The starting design is a nanobody modelled against a DUF1637 domain-containing protein from Carnobacteriaceae.

Starting nanobody: QVQLQESGGGLVQAGGSLRLSCTVSGRTSEDYILGWFRQAAGKGREFVAAMDWDDDNTYHTDSVKGRFTISKDSAKNTMYLQMNSLKPEDTAVYYCAHQPDGFFTSSRSQFENWGQGTQVTVSS

Target: MGNIANQAGVCFSFDTFKTVKKVLAKSEKIDRHNHIGHQIVFVIVKGSVTVLLDGQEEHLLTPGTVLTFNGEHTIEAEANEHSEIFVTLIKE

Predicted complex (target, then binder):
């Protein structure tokens, strides 16, 4: 059967993937880190977030945008306004 | 629900060392973060260090890098903060807290289930 989640924090956690909802206030940051052994799918559904990959590759994300990258790379981000993001970590 | 309890605070001379413990009880997801924050008198809580419980990645604020080390003992469900080369400015109540997702954010608002705190006092 289907499962629905919309609360901040861990939405789903399975052997093959984990989905997290992050709710960020304006200027709040995702600090630089990585997730070795995972493919990351980063979906913004509200607001605007500037992402840096490996401290260099910059992406401005707005609602409806999907960013994917291998978790060997570092990510950091800053919310330009109140933002809501779903991140899925897929185990390789 | 996760419950956290700090211990190990005390009075120590500048240049000295102290080890804090944070004992975890209750069940959490496989991929969570435990963090240390501190609050000096009259100030807000500030991020000190954190550890991803699943993959052992660690994070430190700049002012404690090289002096504080975060580690764990999985058998005892305990996170440690080893504080070396302590300075009077490290004086604060130290709290541990839980971030239920593994997508690290050092903002205080992203942490929950705060312990009651343990006092660290560094004398000149």
């Amino acid at each position: 059967m289907g499962n629905i989640a919309n609360q901040a924090g861990v939405c789903f956690s399975f052997d093959t993937f984990k989905t997290v909802k992050k709710v960020l206030a304006k200027s709040e940051k995702i600090d630089r880190h990585n997730h070795i052994g995972h493919q990351i799918v980063f979906v913004i559904v509200k607001g605007s977030v500037t992402v840096l990959l490996d401290g260099q590759e910059e992406h401005l994300l707005t609602p409806g945008t999907v960013l994917t990258f291998n978790g060997e790379h570092t990510i950091e981000a800053e919310a330009n306004e109140h933002s809501e993001i779903f991140v899925t970590l897929i185990k390789e | 629900q996760v419950q956290l309890q700090e211990s190990g605070g005390g009075l120590v001379q500048a240049g000295g060392s102290l080890r804090l413990s944070c004992t975890v009880s209750g069940r959490t997801s496989e991929d969570y973060i435990l963090g240390w924050f501190r609050q000096a008198a009259g100030k807000g809580r500030e991020f000190v260090a954190a550890m991803d419980w699943d993959d052992d990645n660690t994070y430190h604020t700049d002012s404690v890098k090289g002096r504080f080390t975060i580690s764990k003992d999985s058998a005892k469900n305990t996170m440690y903060l080893q504080m070396n080369s302590l300075k009077p400015e490290d004086t604060a109540v130290y709290y541990c807290a839980h971030q239920p997702d593994g997508f690290f954010t050092s903002s205080r608002s992203q942490f929950e289930n705060w312990g009651q705190g343990t006092q660290v006092t560094v004398s000149s």

Residues are numbered sequentially along each chain, not by an antibody scheme. All structures and binding effects described here are computer predictions, not laboratory measurements.

The nanobody sits on the target mainly through CDR3. Its F103 nestles among target residues including K22, H35 and V87, while its D101 forms a salt bridge with K22. Binder F104 and S106 hydrogen-bond to target D31, and binder S107, S109 and Q110 to target E28. At the margins, CDR1 reaches target K18 and CDR2 rests on target H33. Every substitution is in the nanobody, and each mutant is compared with its parent, the best design so far.

## Mutant 1

In CDR3, T105 hydrogen-bonds to target K22. What does T105S, which removes one methyl group, do?

Computed binding goes up sharply, and this mutant becomes the parent. S105 bonds to the backbone of target K29 instead, while binder S107 loses its bond to target E28. The unbranched side chain may fit more easily against the target backbone.

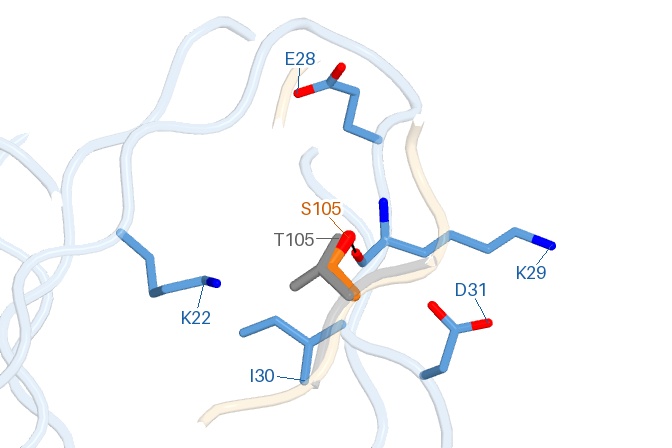
T105S, with the old side chain gray, the new one orange, and target K22, E28, K29, I30 and D31 blue. The close-ups each come from a single predicted structure, whose polar contacts are dashed; some don't hold up in repeat predictions, and the text doesn't count them.

## Mutant 2

Binder D31 forms a salt bridge with target K18, binder G102 grazes target H33 and H35, and binder S29 and R108 have no lasting contacts. How do S29F, D31L, G102P and R108S fare together?

The mutant ranks higher, and all four substitutions carry forward. The salt bridge disappears, but P102 rests on target V20, binder Y32 meets target V10 and K18, and binder Q110 bonds to target K22. Proline may steady CDR3, though no single substitution can be credited.

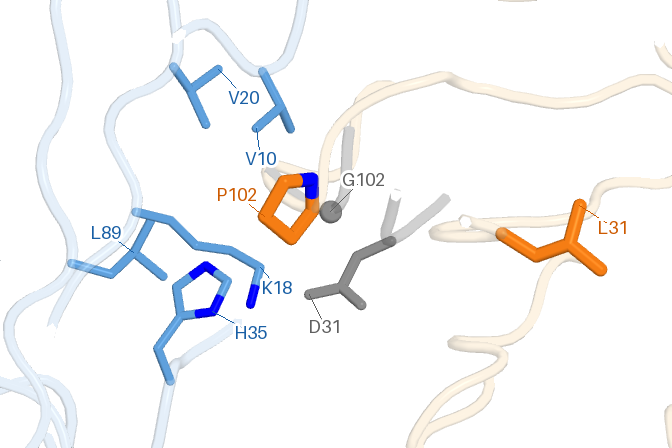
G102P and D31L beside target V10, K18, V20, H35 and L89.

## Mutant 3

Binder F103 fills a pocket of target V20, K22, H35, V87 and L89. Binder Y32 touches target V10 and K18, S106 bonds to target D31, and N57 has no steady partner. What follows from Y32D, N57L, F103R and S106A?

The mutant ranks far lower, with no reliable placement on the target. Burying arginine's charge in a largely nonpolar pocket is one possible cause.

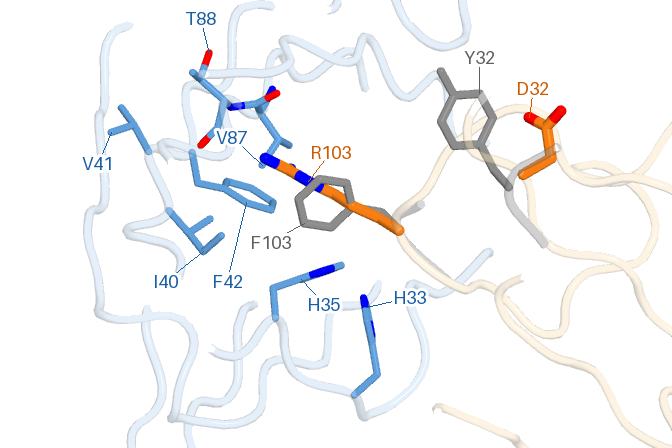
F103R and Y32D laid onto the parent's pose, with target residues including H33, H35, F42 and V87.

## Mutant 4

What happens when F103Q puts an amide where the phenyl ring meets target V20, K22, H35, V87 and L89?

Computed binding is essentially unchanged, and the parent stays. Q103 still lies against target V20, K22 and V87 and hydrogen-bonds to H35, which may compensate for the lost L89 contact.

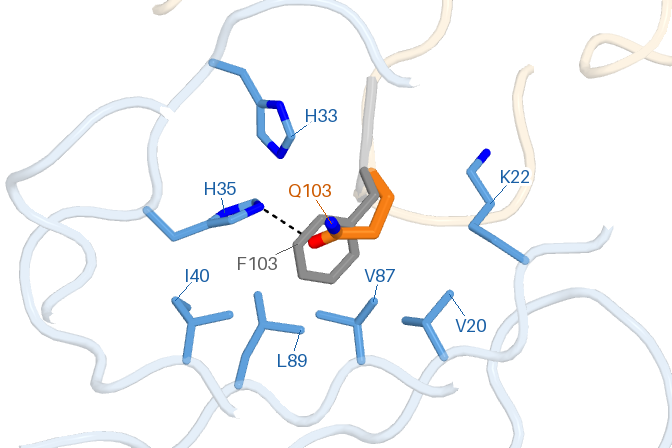
F103Q among target V20, K22, H35, V87 and L89.

## Mutant 5

Binder S105 bonds to the backbone of target K29. What does restoring the methyl group with S105T do?

The substitution is computed to be unfavorable. T105 makes the same bond, so that bond alone cannot explain serine's advantage. Threonine's branch may be harder to accommodate.

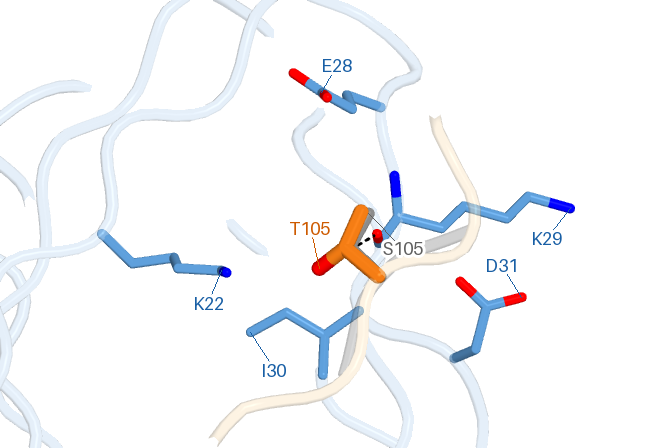
S105T beside target K22, E28 and K29.

## Mutant 6

Binder D101 pairs with target K22, F103 occupies the pocket, and S105 and S106 bond to target K29 and D31, respectively. How does the combination of D101S, F103Y, S105V and S106I compare?

It underperforms badly in silico, and no dependable complex emerges. Removing a charge and two bonding hydroxyls while enlarging the pocket residue plausibly disrupts several anchors at once.

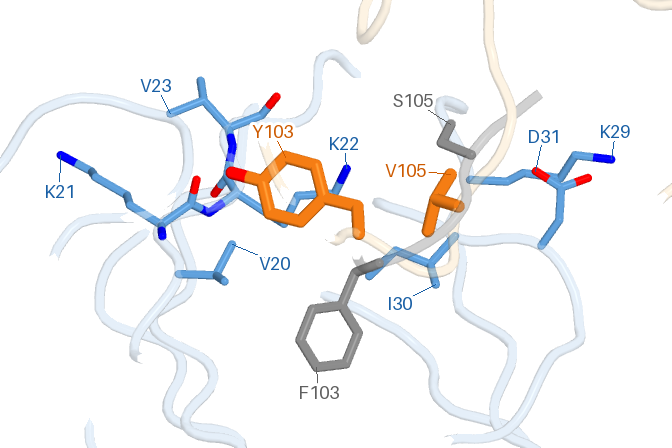
F103Y and S105V overlaid on the parent's pose, near target V20, K22, K29 and D31.

## Mutant 7

Binder F29, E30 and E112 lack steady target contacts, while S105 bonds to target K29. What comes of F29S, E30S, S105T and E112D?

Computed binding goes down. T105 bonds to both target K22 and the K29 backbone, and the other three remain unengaged. S105T is the likeliest cause, since it also ranks lower alone.

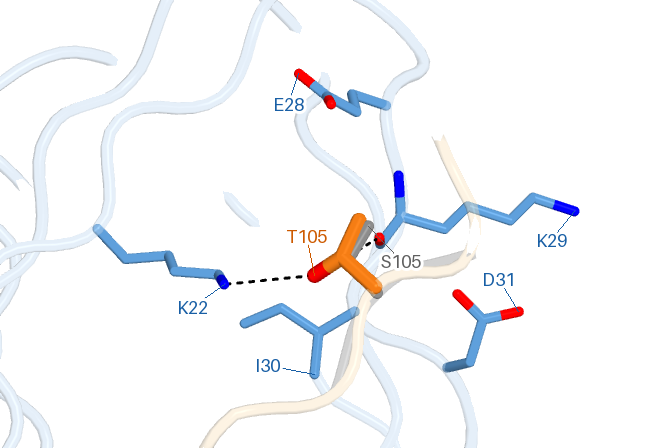
S105T with target K22, K29, I30 and D31.

## Mutant 8

Does E112D alone, shortening an acidic side chain with no steady target partner, make a difference?

The mutant ranks about level with the parent and is not kept. D112 also stays clear of the target, which supports blaming other substitutions in the previous mutant.

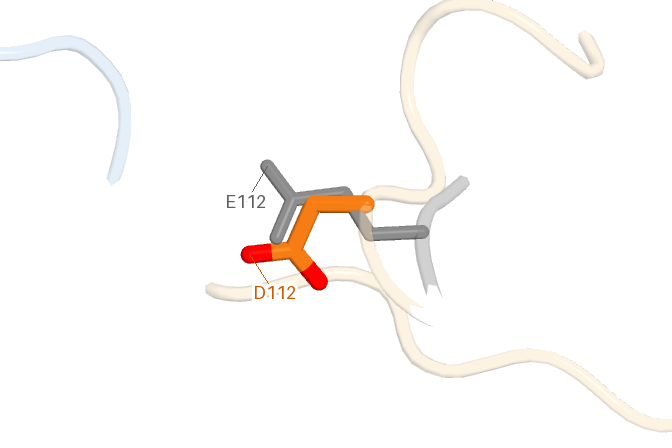
E112D, with no target residue close enough to draw.

## Mutant 9

Binder F103 contacts target V20, K22, H35, V87 and L89. How does F103H, with its smaller, polar ring, perform?

It underperforms in silico. H103 gains bonds to target H33 and H35 but stops packing against K22, and binder F104 loses its bond to H33. Since glutamine is tolerated, the difficulty may be shape more than polarity.

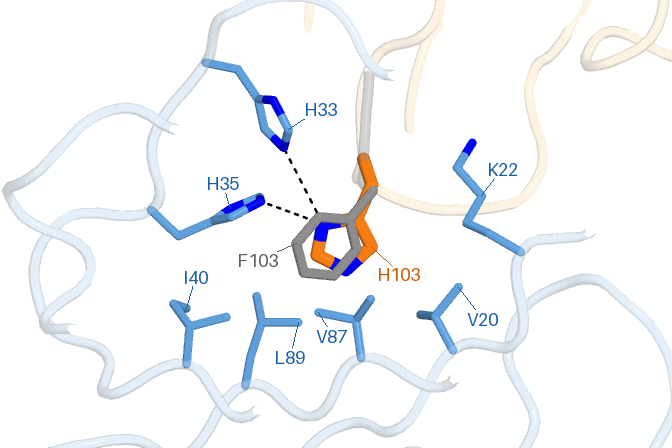
F103H among target V20, K22, H33, H35 and V87.

## Mutant 10

Binder Y32 touches target V10 and K18, Y59 target H33, and P102 target V20, while S109 bonds to target E28. What do Y32W, Y59N, P102H and S109Q do?

Computed binding goes down steeply. W32 adds target S13 and H102 reaches target K18, H35 and L89, but N59 loses contact and Q109 only brushes the surface. The losses may outweigh the gains, though their shares are unclear.

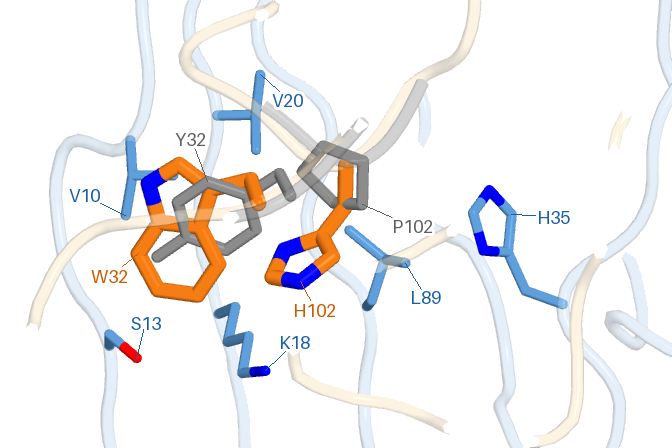
P102H and Y32W with target V10, S13, K18, V20, H35 and L89.

## Mutant 11

Binder Y59 rests on target H33, S105 bonds to target K29, and S107 and S109 engage target E28. What is the effect of Y59T, S105R, S107G and S109R?

The set is computed to be strongly unfavorable, leaving the binding position uncertain. Although arginine complements glutamate in charge, it may be too bulky for these serine sites.

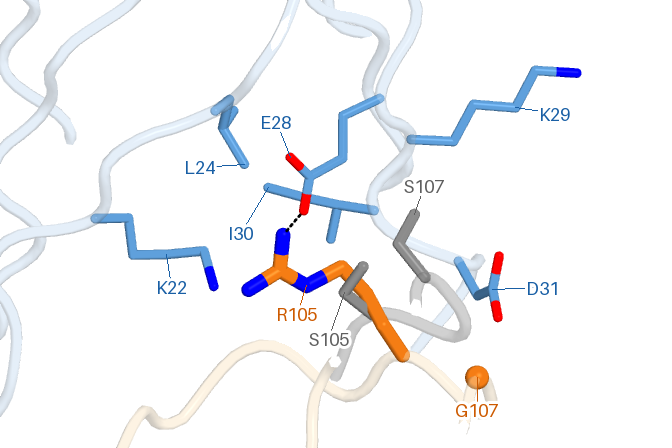
S105R and S107G near target K22, L24, E28 and K29.

## Mutant 12

Binder S107 lies against target E28. How does S107R fare by itself?

It ranks far lower. R107 bonds to the backbone of target S27 and forms no salt bridge with E28. Binder N57 gains bonds to target N34, but F104 and Q110 lose theirs to target H33 and V23, suggesting that the long side chain shifts the nanobody.

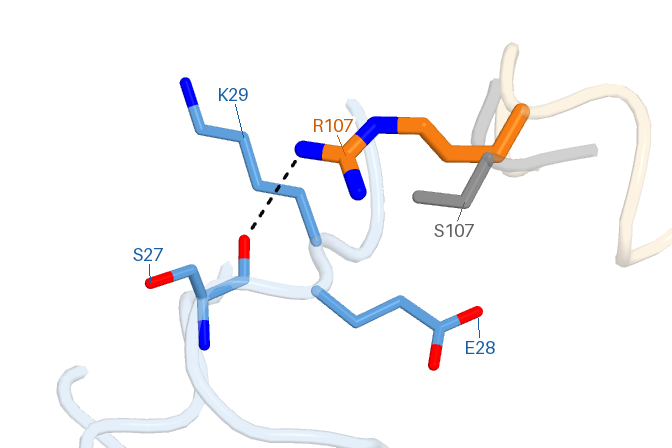
S107R beside target S27, E28 and K29.

## Mutant 13

In CDR1, Y32 leans on target V10 and K18. What does Y32D do alone?

Computed binding holds about steady, and the parent is retained. D32 forms a salt bridge with target K18, perhaps offsetting the lost packing. This substitution alone therefore does not explain mutant 3.

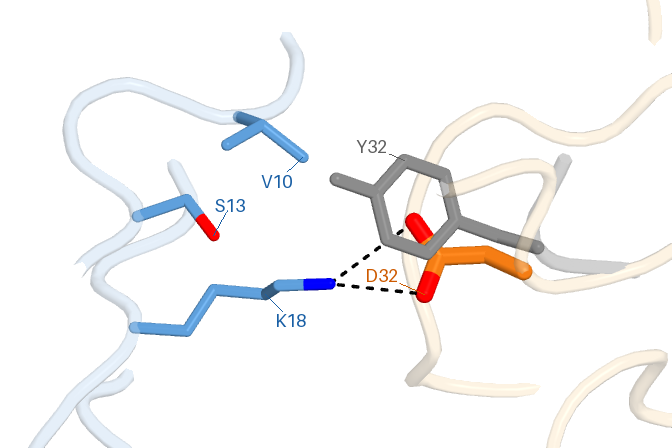
Y32D beside target V10, S13 and K18.

## Mutant 14

In CDR3, P100 only skims target G9 and V10. Does P100L matter?

The mutant ranks lower. L100 skims the same residues, so contacts do not explain the result. Proline's restricted backbone may help shape the loop.

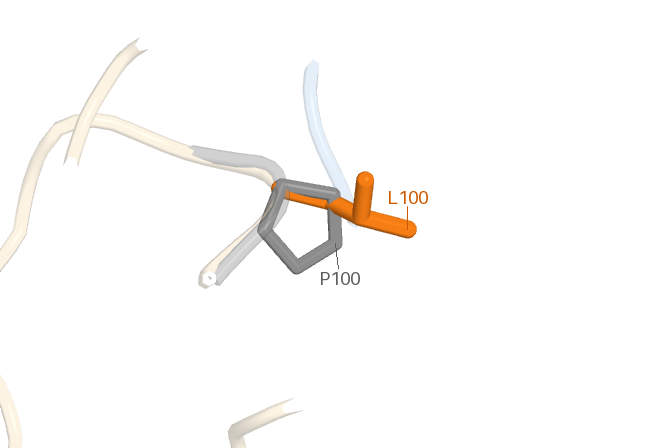
P100L, with no target residue near enough to show.

## Mutant 15

Binder S105 bonds to the target K29 backbone. What happens when S105G removes its side chain?

Computed binding goes down. G105 makes only glancing contact, and binder Q110 switches its bond from the backbone of target V23 to that of K29. Taken with threonine's result, this suggests a preference for a hydroxyl without branching.

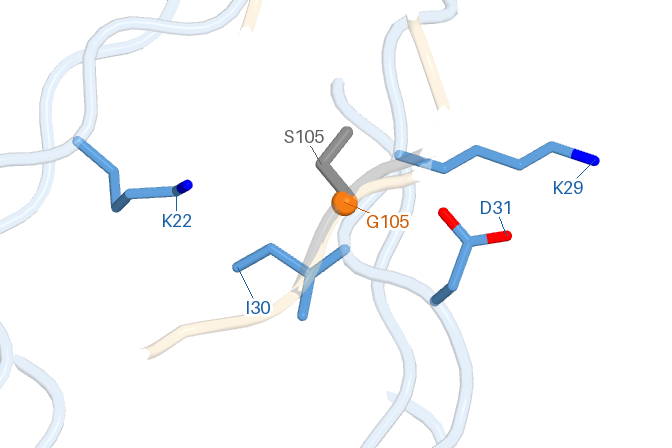
S105G near target K22, K29, I30 and D31.

## Mutant 16

Binder S106 bonds to target D31 through both backbone and side chain. How does S106R compare?

It performs on par in silico and is not carried forward. R106 keeps the backbone bond and forms a salt bridge with target D31, apparently an even trade for the hydroxyl bond.

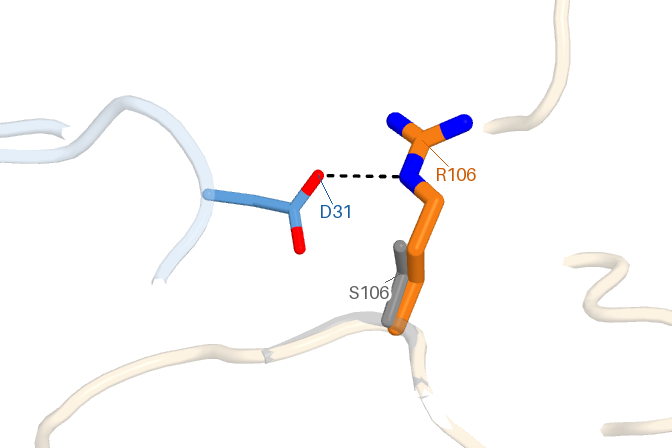
S106R beside target D31.

## Mutant 17

Binder P100 grazes target G9 and V10, P102 touches target V20, and S107 and S109 meet target E28. What results from P100Q, P102S, S107M and S109H?

The combination is computed to be highly unfavorable. M107 and H109 still contact target E28, while S102 trades target V20 for a backbone bond to H35. Losing both prolines may loosen CDR3, though that effect is not isolated.

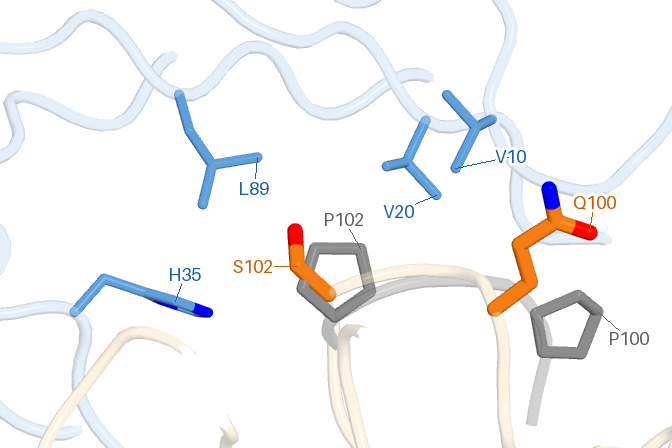
P102S and P100Q with target V10, V20, H35 and L89.

## Mutant 18

Binder F103 fills the pocket, F104 lies on target D31 and H33, and S105 and S106 bond to target K29 and D31. Where do F103S, F104Y, S105R and S106G leave the design?

It ranks far below the parent, without a trustworthy predicted arrangement. Changing four consecutive interface residues probably sacrifices both pocket filling and hydrogen bonds.

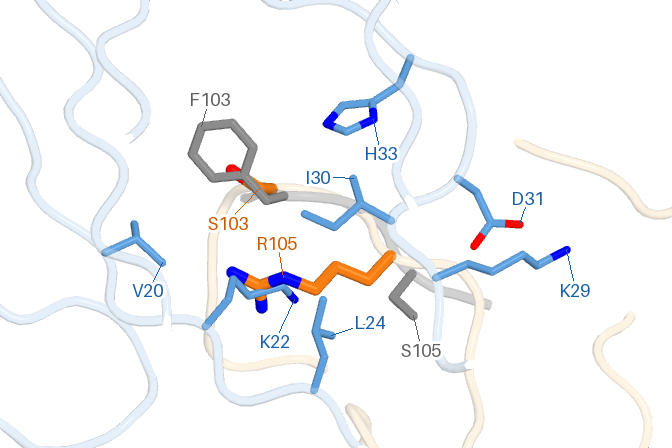
F103S and S105R placed on the parent's pose, near target V20, K22, K29, D31 and H33.

## Mutant 19

Binder P102 sits against target V20. What does P102T do?

The mutant underperforms in silico. T102 touches the target only lightly, and binder Y32 loses its packing against target K18. Proline may supply both a nonpolar contact and a useful loop shape.

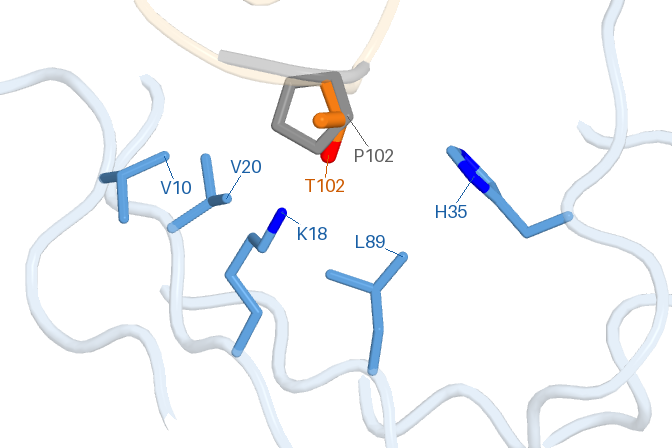
P102T with target V10, K18, V20, H35 and L89.

## The resulting design

Mutant 2 is the overall best, carrying S29F, D31L, G102P, T105S and R108S. It ranks far higher than the starting design, and its interface is predicted with moderate confidence.

Final nanobody: QVQLQESGGGLVQAGGSLRLSCTVSGRTFELYILGWFRQAAGKGREFVAAMDWDDDNTYHTDSVKGRFTISKDSAKNTMYLQMNSLKPEDTAVYYCAHQPDPFFSSSSSQFENWGQGTQVTVSS

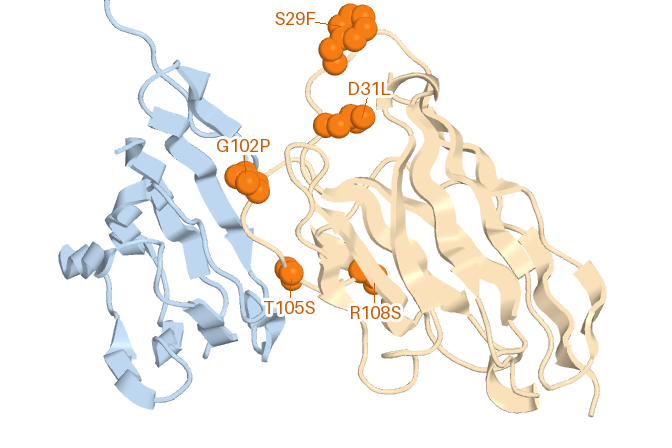
The whole final complex, with the target pale blue, the binder pale orange and side chains that differ from the start as orange spheres.

## What this target wants

The predictions favor an interface carried by CDR3 positions 101 to 110. The best design places acidic D101 against target K22 and F103 in the pocket beside target V20 and V87, where glutamine does about as well. Binder F104 and S106 hold target D31 through backbone bonds, with arginine also tolerated at 106. Serine is preferred at 105, beside the target K29 backbone, while polar S107, S109 and Q110 gather around target E28. Prolines are favored at binder positions 100 and 102. Outside CDR3, either tyrosine or aspartate at 32 suits target K18, and binder Y59 covers target H33.

The predictions argue against threonine or glycine at binder position 105, histidine at 103, leucine at 100, threonine at 102 and especially arginine at 107. Every mutant that replaces three or more contacting residues at once ranks far lower. Across these models, a new hydrogen bond or a nearby opposite charge seems to count for less than preserving the fit of CDR3.